# Reading a nanobody interface on a DUF5615 domain-containing protein

The surface this nanobody covers on its target, a DUF5615 domain-containing protein, consists of a helical face and a neighbouring strand with its flanking loops. Charged and hydrophobic side chains lie side by side across it.

Target sequence: MKILLDTCINARVRTDLQTAGYDVVWSGDWPKDPGDEEILATAYRESRILVTLDKDFGELAILRGNPHCGILRLVNLSTKEQSIVCLRVLQLYGDELFSGAIVTAELDRVRIRPPENRA

Starting nanobody: EVQLVESGGRLVRTGGSLRLSCAASGLTLRDYFVSWFRQAPGKEREVVADIMPGSGATWHADFVKGRFTISRDNAKNTVYLQMNSLKPEDTAVYYCARIERGEYELEFHWGQGTQVTVSS

Here is the predicted structure of the unmutated complex.
């Protein structure tokens, strides 16, 4: 399963997800921040679930209809909590995310917006 | 009816050790994420450790690494938290939670909690 971590995600999350067997790209490794639309487009082109702290990616997907392969937004988490919440959500909802679900996750509260029907 | 029951919390001195238990009836804990959380008075709840379904892979928060160990005994249907080198900062109510997926939200099922008090 392929993941793109947004720049504000703690670098430890990359390490922990790689150890768990995920194919991870972290935009913090890029020489320049290309902005939210380009980050989301890159995630789509590479078939990666996007992990972010920023609500703007949900707005791009829902309100503007930008294509994506799933968005996991982390909310009100310390840097040390980001890894376990990511691992938990990806284990339980990875297939839904890859199909275009949007997940908002706090430490003890996770909500799932299912993928839209594409019939 | 499915219930989680924590036990083992008590008063211990700084540097002491304690093992907490989270036992379940009506379900098999191996099938779920099980986490230990803690909450001190006036503070927000925080995650301490997690054990994954099936394989039993574990995760521990940095503030307890090397001191606390989560484990599961499938035969006893019980998850443990071994707590060593206890500090006064570890004083809190400790909760176990069983975590399962729902269609629209992740479902957390909490025990009643067990008090751990670490004296100077």
């Amino acid at each position: 399963m392929k993941i793109l971590l947004d720049t504000c995600i703690n670098a430890r999350v990359r390490t922990d997800l790689q150890t768990a067997g995920y194919d991870v790209v972290w935009s913090g490794d890029w020489p320049k921040d290309p902005g939210d639309e380009e980050i989301l487009a890159t995630a789509y082109r590479e078939s990666r679930i996007l992990v972010t702290l920023d609500k703007d990616f949900g707005e791009l997907a829902i309100l503007r209809g930008n294509p994506h392969c799933g968005i996991l937004r982390l909310v009100n988490l310390s840097t040390k909590e980001q890894s376990i919440v990511c691992l938990r959500v990806l284990q339980l909802y990875g297939d839904e995310l890859f199909s275009g679900a949007i997940v908002t996750a706090e430490l003890d509260r996770v909500r799932i917006r299912p993928p839209e029907n594409r019939a | 009816e499915v219930q989680l029951v924590e036990s083992g919390g008590r008063l211990v001195r700084t540097g002491g050790s304690l093992r907490l238990s989270c036992a379940a009836s009506g379900l098999t804990l191996r099938d779920y994420f099980v986490s230990w959380f803690r909450q001190a008075p006036g503070k927000e709840r925080e995650v301490v450790a997690d054990i994954m379904p099936g394989s039993g892979a574990t995760w521990h928060a940095d503030f307890v690494k090397g001191r606390f160990t989560i484990s599961r005994d499938n035969a006893k249907n019980t998850v443990y938290l071994q707590m060593n080198s206890l500090k006064p900062e570890d004083t809190a109510v400790y909760y176990c939670a069983r975590i399962e997926r729902g269609e629209y939200e992740l479902e957390f099922h909490w025990g009643q909690g067990t008090q751990v008090t670490v004296s100077s």

All structures and binding effects here are computed predictions rather than laboratory measurements. Numbering is sequential along each chain, with no antibody scheme. Each mutant is made from the current lead, initially the starting nanobody.

## 1. Arginine 101 to lysine

Q: Consider arginine 101 to lysine in CDR3. Does it raise, lower or preserve predicted binding?

A: It raises it, and this mutant becomes the current lead. Like arginine, lysine hydrogen-bonds to the target's Leu92 backbone, rests against Tyr93 and forms a salt bridge with Glu96. It also packs against Leu92, suggesting a closer fit for the same charge.

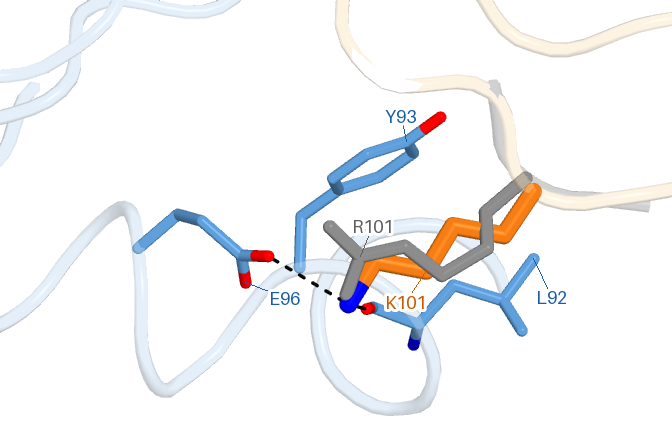
Arginine 101 (gray) to lysine (orange), with target Leu92, Tyr93 and Glu96 in blue. Each close-up shows one of several predicted models, with close polar atoms joined by dashes; the description keeps to bonds found in a majority of the models.

## 2. Glutamate 105 to leucine

Q: Which is predicted to bind more tightly, the glutamate 105 to leucine mutant or the current lead?

A: The lead, by far. In CDR3, Glu105 pairs with target Arg111 and hydrogen-bonds through its backbone to Tyr93. Leucine cannot form that salt bridge, which may be why the mutant has no reliable modelled position.

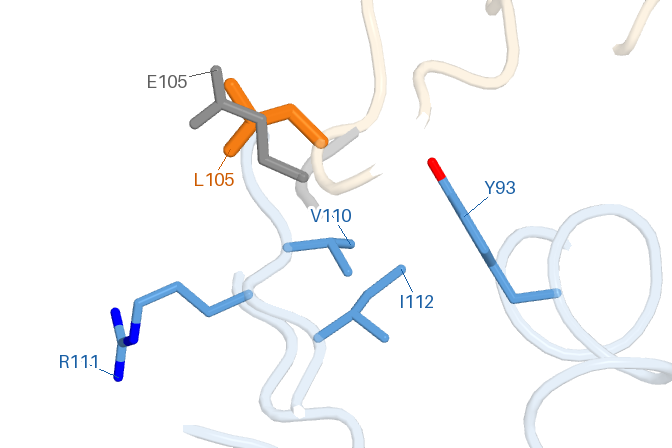
Glutamate 105 to leucine, with target Tyr93, Val110, Arg111 and Ile112.

## 3. Aspartate 50 to isoleucine

Q: Is aspartate 50 to isoleucine better, worse or a tie for predicted binding?

A: Roughly a tie, so the lead stays. This CDR2 position still touches target Ile84 but gives up its salt bridge with Arg88. Binder Ser35, Phe37 and Arg45 also lose contacts. New packing may compensate: binder Met52 meets target Ile84, and binder Trp59 meets target Glu81 and Leu107.

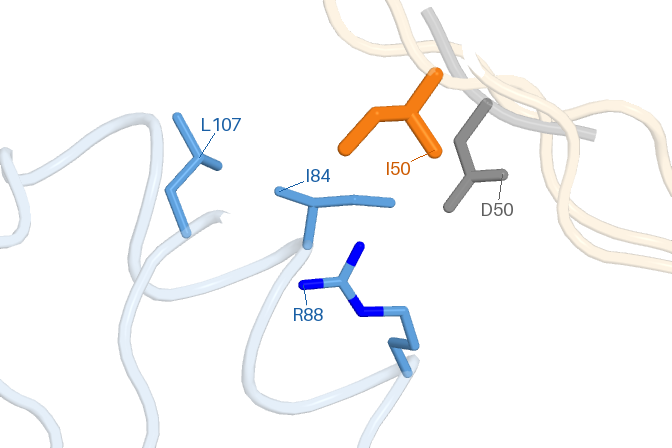
Aspartate 50 to isoleucine, with target Ile84, Arg88 and Leu107.

## 4. Tyrosine 104 to aspartate

Q: What happens to predicted binding on changing tyrosine 104 to aspartate?

A: It falls sharply. Tyr104 in CDR3 pairs backbone to backbone with target Ile112 and lies against Pro114. The mutant cannot be placed confidently; a short, charged side chain probably makes a poor partner for the nonpolar proline ring.

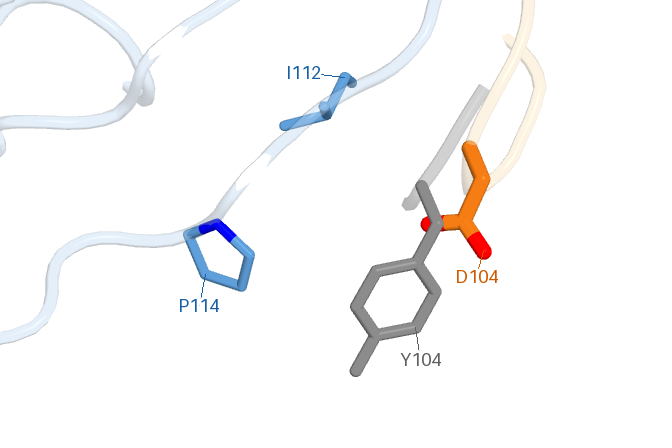
Tyrosine 104 to aspartate, with target Ile112 and Pro114.

## 5. Positions 52, 102 and 103

Q: True or false: combining methionine 52 to lysine, glycine 102 to threonine and glutamate 103 to proline costs predicted binding.

A: True, and heavily. In the lead, Met52 of CDR2 has no steady contact, while in CDR3 the Gly102 backbone hydrogen-bonds to target Tyr93 and Glu103 only grazes target Ile112. No dependable complex emerges for the mutant. Threonine and proline could distort CDR3, but no mutation can be singled out.

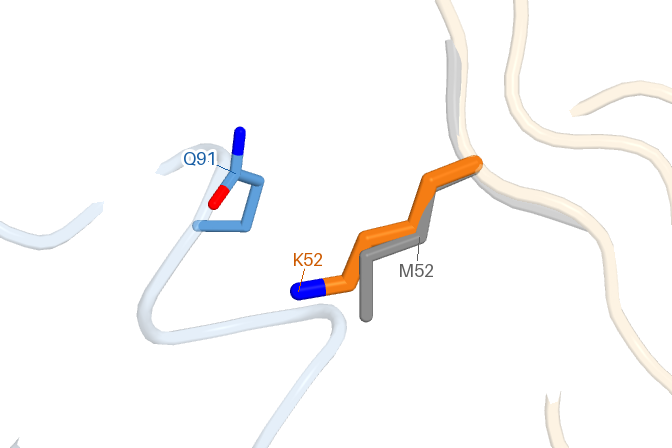
Methionine 52 to lysine near target Gln91, with the mutant overlaid on the earlier design's pose.

## 6. Lysine 101 to asparagine

Q: How does lysine 101 to asparagine rank against the current lead in predicted binding?

A: Far below it. Lys101 engages target Leu92, Tyr93 and Glu96, whereas the mutant's placement is uncertain. Arginine and lysine both form the Glu96 salt bridge, so short, neutral asparagine likely lacks the necessary reach and charge.

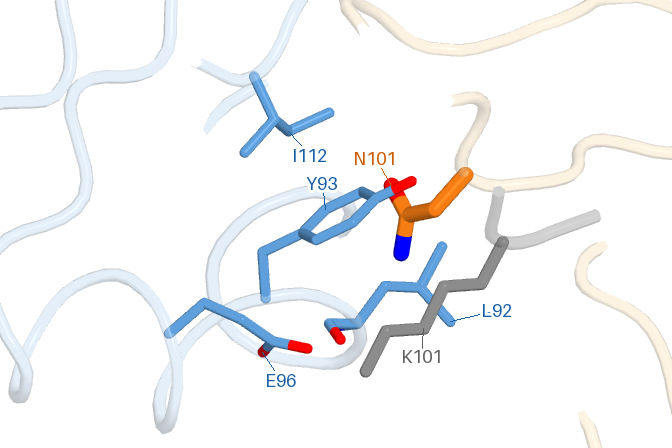
Lysine 101 to asparagine, overlaid on the earlier design's pose, with target Leu92, Tyr93 and Glu96.

## 7. Phenylalanine 108 to glutamate

Q: Does phenylalanine 108 to glutamate raise, lower or preserve predicted binding?

A: It lowers it greatly. The binder's Phe108, in CDR3, rests against the target's Asp108. Glutamate removes the ring and may bring two negative charges together, though there is no trustworthy bound model to confirm this.

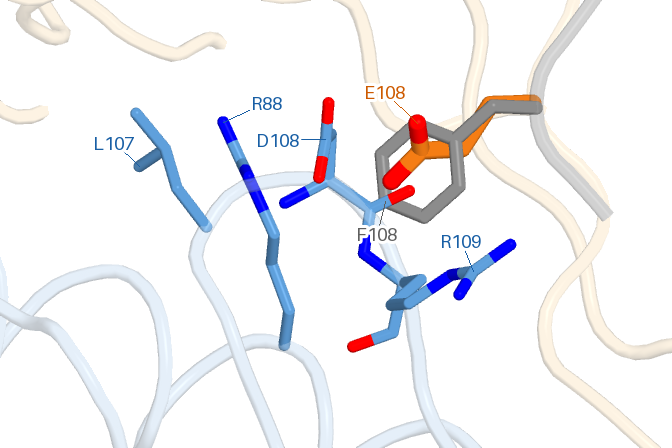
Phenylalanine 108 to glutamate, with target Arg88, Leu107, Asp108 and Arg109.

## 8. Positions 59, 104 and 107

Q: Compare the current lead with a mutant carrying tryptophan 59 to methionine, tyrosine 104 to leucine and glutamate 107 to isoleucine. Which is predicted to bind more tightly?

A: The mutant, and all three mutations carry forward. Met59 in CDR2 keeps the contact with target Ile84 and adds Asp16. Leu104 preserves tyrosine's contacts with target Ile112 and Pro114, while CDR3 position 107 has no steady partner before or after.

Elsewhere, binder Val47 gains target Glu81 and Ile84, binder Met52 gains target Gln91, and binder Leu106 leaves target Arg88. The credit belongs to the set.

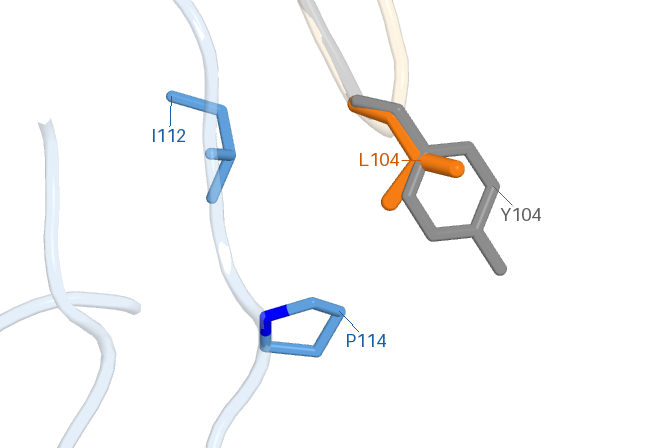
Tyrosine 104 to leucine, with target Ile112 and Pro114.

## 9. Phenylalanine 33 to isoleucine

Q: Better, worse or tie: which describes predicted binding after phenylalanine 33 to isoleucine?

A: Better, making this the current lead. Both CDR1 side chains contact target Arg88, Gln91 and Leu92. The smaller isoleucine may let CDR2 settle closer, since binder Met52 now reaches target Leu87 and binder Pro53 reaches target Gln91. Binder Val47 and Leu106 lose touch with target Glu81 and Leu92, respectively.

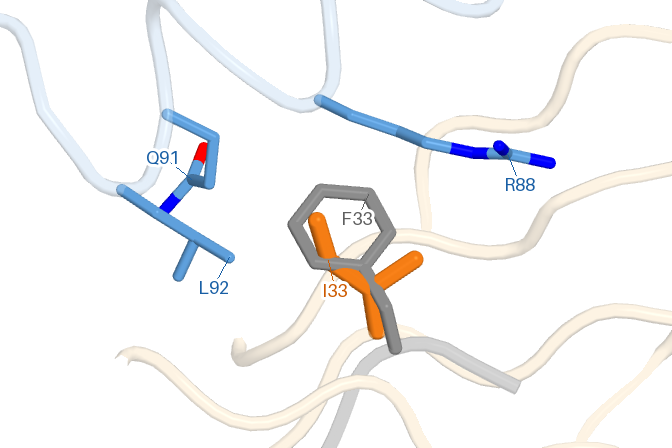
Phenylalanine 33 to isoleucine, with target Arg88, Gln91 and Leu92.

## 10. Phenylalanine 108 to tyrosine

Q: Suppose the mutation is phenylalanine 108 to tyrosine. What happens to predicted binding?

A: It drops steeply. Tyrosine still rests on target Asp108 and adds a hydrogen bond to Arg88, while binder Met59 and Leu106 gain packing. These contacts do not explain the loss; one possibility is the cost of taking the hydroxyl out of water.

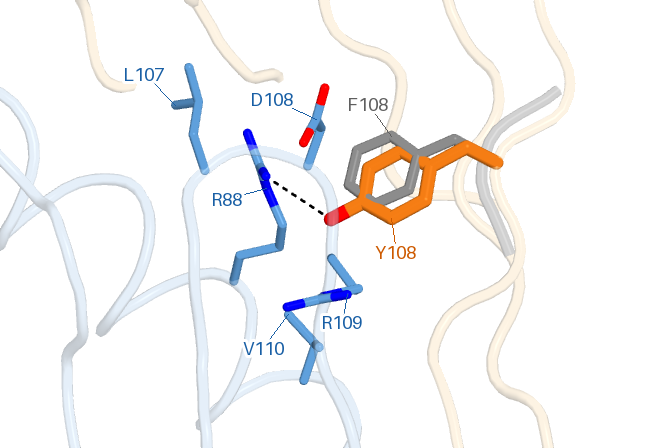
Phenylalanine 108 to tyrosine, with target Arg88, Leu107 and Asp108.

## 11. Positions 53, 99 and 104

Q: True or false: proline 53 to tyrosine, isoleucine 99 to tryptophan and leucine 104 to lysine together weaken predicted binding.

A: True, by a wide margin. Tyr53 adds hydrogen bonds with target Gln91, and Trp99 in CDR3 touches target Asp108 as well as Arg88. However, Lys104 keeps the backbone bond to target Ile112 without packing on Pro114, and binder Ser35 loses its hydrogen bond to target Arg88. These losses may outweigh the gains, but the mutations' effects cannot be separated.

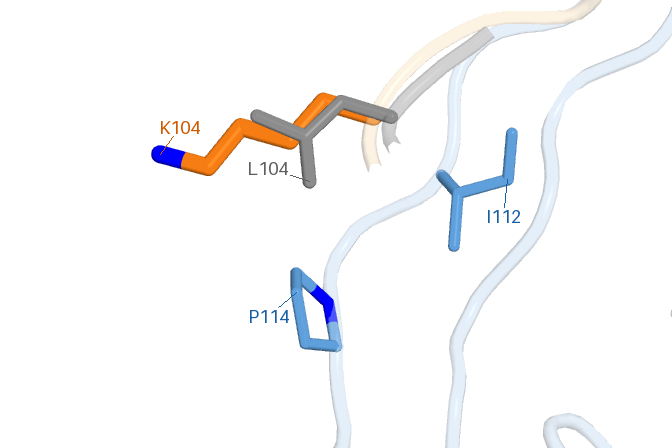
Leucine 104 to lysine, with target Ile112 and Pro114.

## 12. Positions 33, 104 and 108

Q: Where does a mutant with isoleucine 33 to aspartate, leucine 104 to isoleucine and phenylalanine 108 to tyrosine rank in predicted binding?

A: Far below the current lead. Asp33 trades its helix packing for a salt bridge with target Arg88, Ile104 loses target Pro114, and Tyr108 adds a hydrogen bond to the target's Asp108 backbone. Binder Phe37 leaves target Leu107, and binder Leu106 loses its backbone pairing with target Val110. Tyr108 is costly alone, so the others' share is unclear.

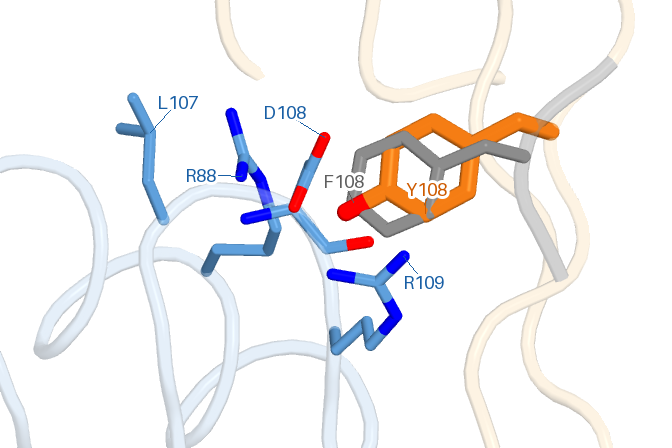
Phenylalanine 108 to tyrosine, with target Arg88, Leu107, Asp108 and Arg109.

## 13. Leucine 104 to asparagine

Q: Consider leucine 104 to asparagine. Does predicted binding rise, fall or hold?

A: It falls a long way. Leucine bonds to the target's Ile112 backbone and packs against Pro114, whereas asparagine merely brushes the strand. The backbone bond between binder Leu106 and target Val110 also disappears, suggesting that packing at 104 helps hold CDR3 along the strand.

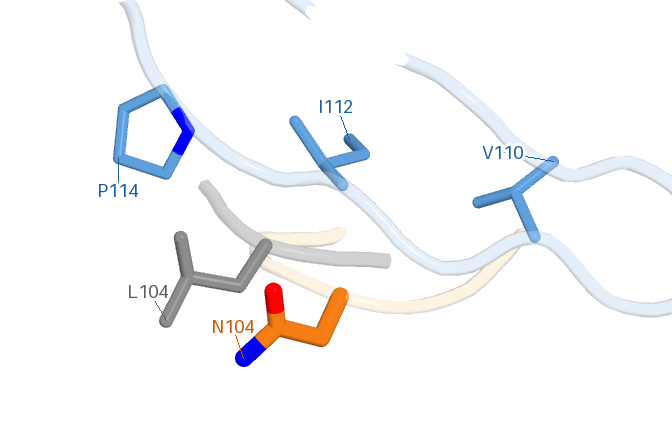
Leucine 104 to asparagine, with target Val110, Ile112 and Pro114.

## 14. Glutamate 105 to leucine in a new background

Q: Which is predicted to bind more tightly now, the current lead or its glutamate 105 to leucine mutant?

A: The lead, again by far. Both residues make the backbone hydrogen bond to target Tyr93, and this lead shows no steady salt bridge to Arg111, so the contacts leave the result unexplained. Longer-range attraction to that arginine may still matter.

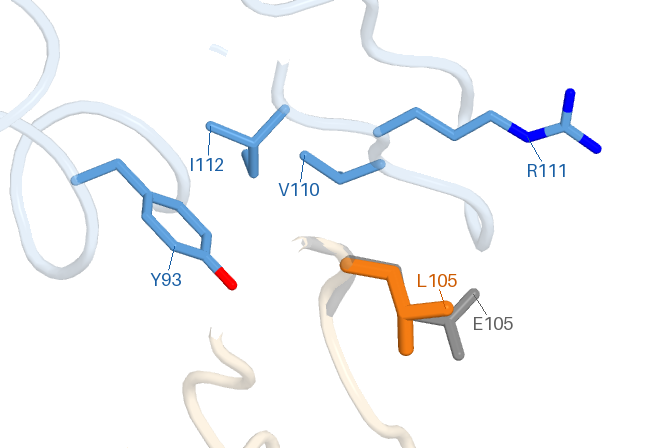
Glutamate 105 to leucine, with target Tyr93, Val110, Arg111 and Ile112.

## 15. Aromatic residues at 33, 104 and 108

Q: Take isoleucine 33 to phenylalanine, leucine 104 to tyrosine and phenylalanine 108 to tyrosine together. Is predicted binding better, worse or tied?

A: Worse. Positions 33 and 104 keep their partners, and Tyr108 adds a hydrogen bond to target Arg88 while binder Ser35 loses its own. The packing shifts that accompanied Ile33 are reversed. The penalty is smaller than for Tyr108 alone, suggesting that its cost depends on its surroundings.

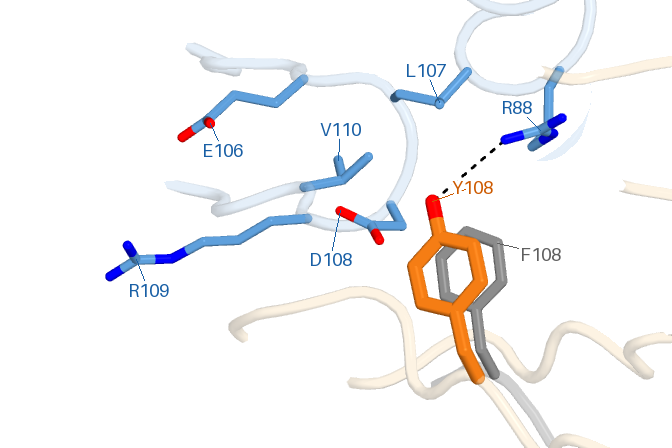
Phenylalanine 108 to tyrosine, with target Arg88 and Glu106 through Val110.

## 16. Positions 35, 102 and 108

Q: What happens to predicted binding with serine 35 to alanine, glycine 102 to isoleucine and phenylalanine 108 to serine?

A: It decreases sharply. The original residues contact target Arg88, Tyr93 and Asp108, respectively, and the mutant finds no convincing bound arrangement. Removing a CDR1 hydroxyl, crowding the glycine site and losing a ring could each contribute.

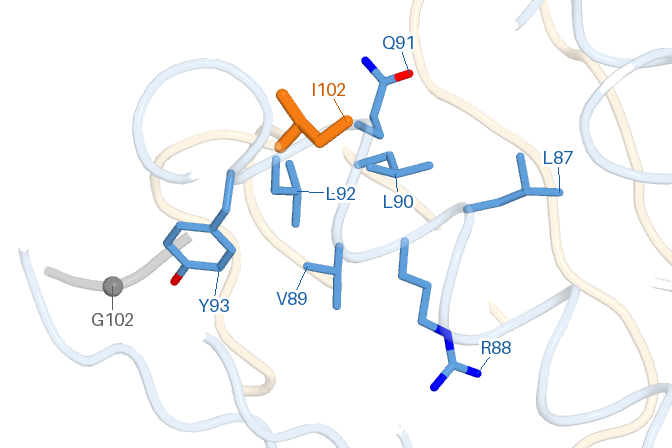
Glycine 102 to isoleucine, overlaid on the earlier design's pose, with target Leu87 through Tyr93.

## 17. Glycine 102 to aspartate

Q: True or false: glycine 102 to aspartate costs predicted binding.

A: True, and the loss is large. Position 102 loses its backbone hydrogen bond to target Tyr93. Binder Leu104 and Ser35 lose their bonds to target Ile112 and Arg88, respectively. Binder Leu106 swaps packing on target Tyr93 for a backbone hydrogen bond to it and picks up Arg109. Glycine probably permits a loop shape that larger residues disturb.

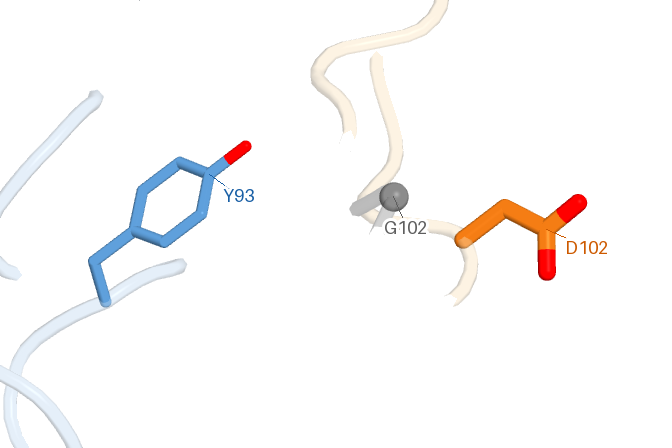
Glycine 102 to aspartate, with target Tyr93.

## What this target wants from a binder

The best design is mutant 9, with a confidently modelled interface and far better predicted binding than the start. It carries phenylalanine 33 to isoleucine, tryptophan 59 to methionine, arginine 101 to lysine, tyrosine 104 to leucine and glutamate 107 to isoleucine.

Final nanobody: EVQLVESGGRLVRTGGSLRLSCAASGLTLRDYIVSWFRQAPGKEREVVADIMPGSGATMHADFVKGRFTISRDNAKNTVYLQMNSLKPEDTAVYYCARIEKGELELIFHWGQGTQVTVSS

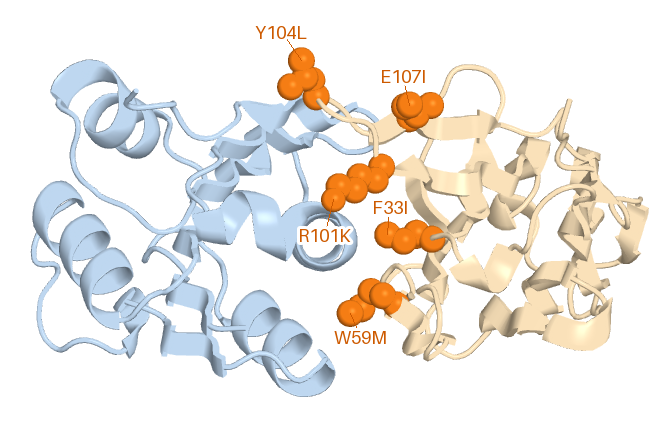
The final complex, with the target pale blue, the binder pale orange and side chains that differ from the start as orange spheres.

The predictions favor a CDR3 whose Leu104 and Leu106 pair backbone to backbone with the target strand. In that loop they prefer a long positive side chain at 101, best as lysine, with glycine at 102, nonpolar packing from 104 onto target Pro114, glutamate at 105 and phenylalanine at 108.

On the helical face, they favor isoleucine over phenylalanine at binder position 33, accompanied by packing from Met52, Pro53 and Met59. Binder Ser35 and Asp50 supply polar partners for target Arg88, although isoleucine at 50 does about as well. Binder Met59, Leu104 and Ile107 improve the prediction as a group, with their separate gains untested.

The predictions argue against short polar residues at 101 or 104, replacing Gly102, leucine at 105, and glutamate or tyrosine at 108. An added hydrogen bond or salt bridge does not by itself ensure stronger predicted binding.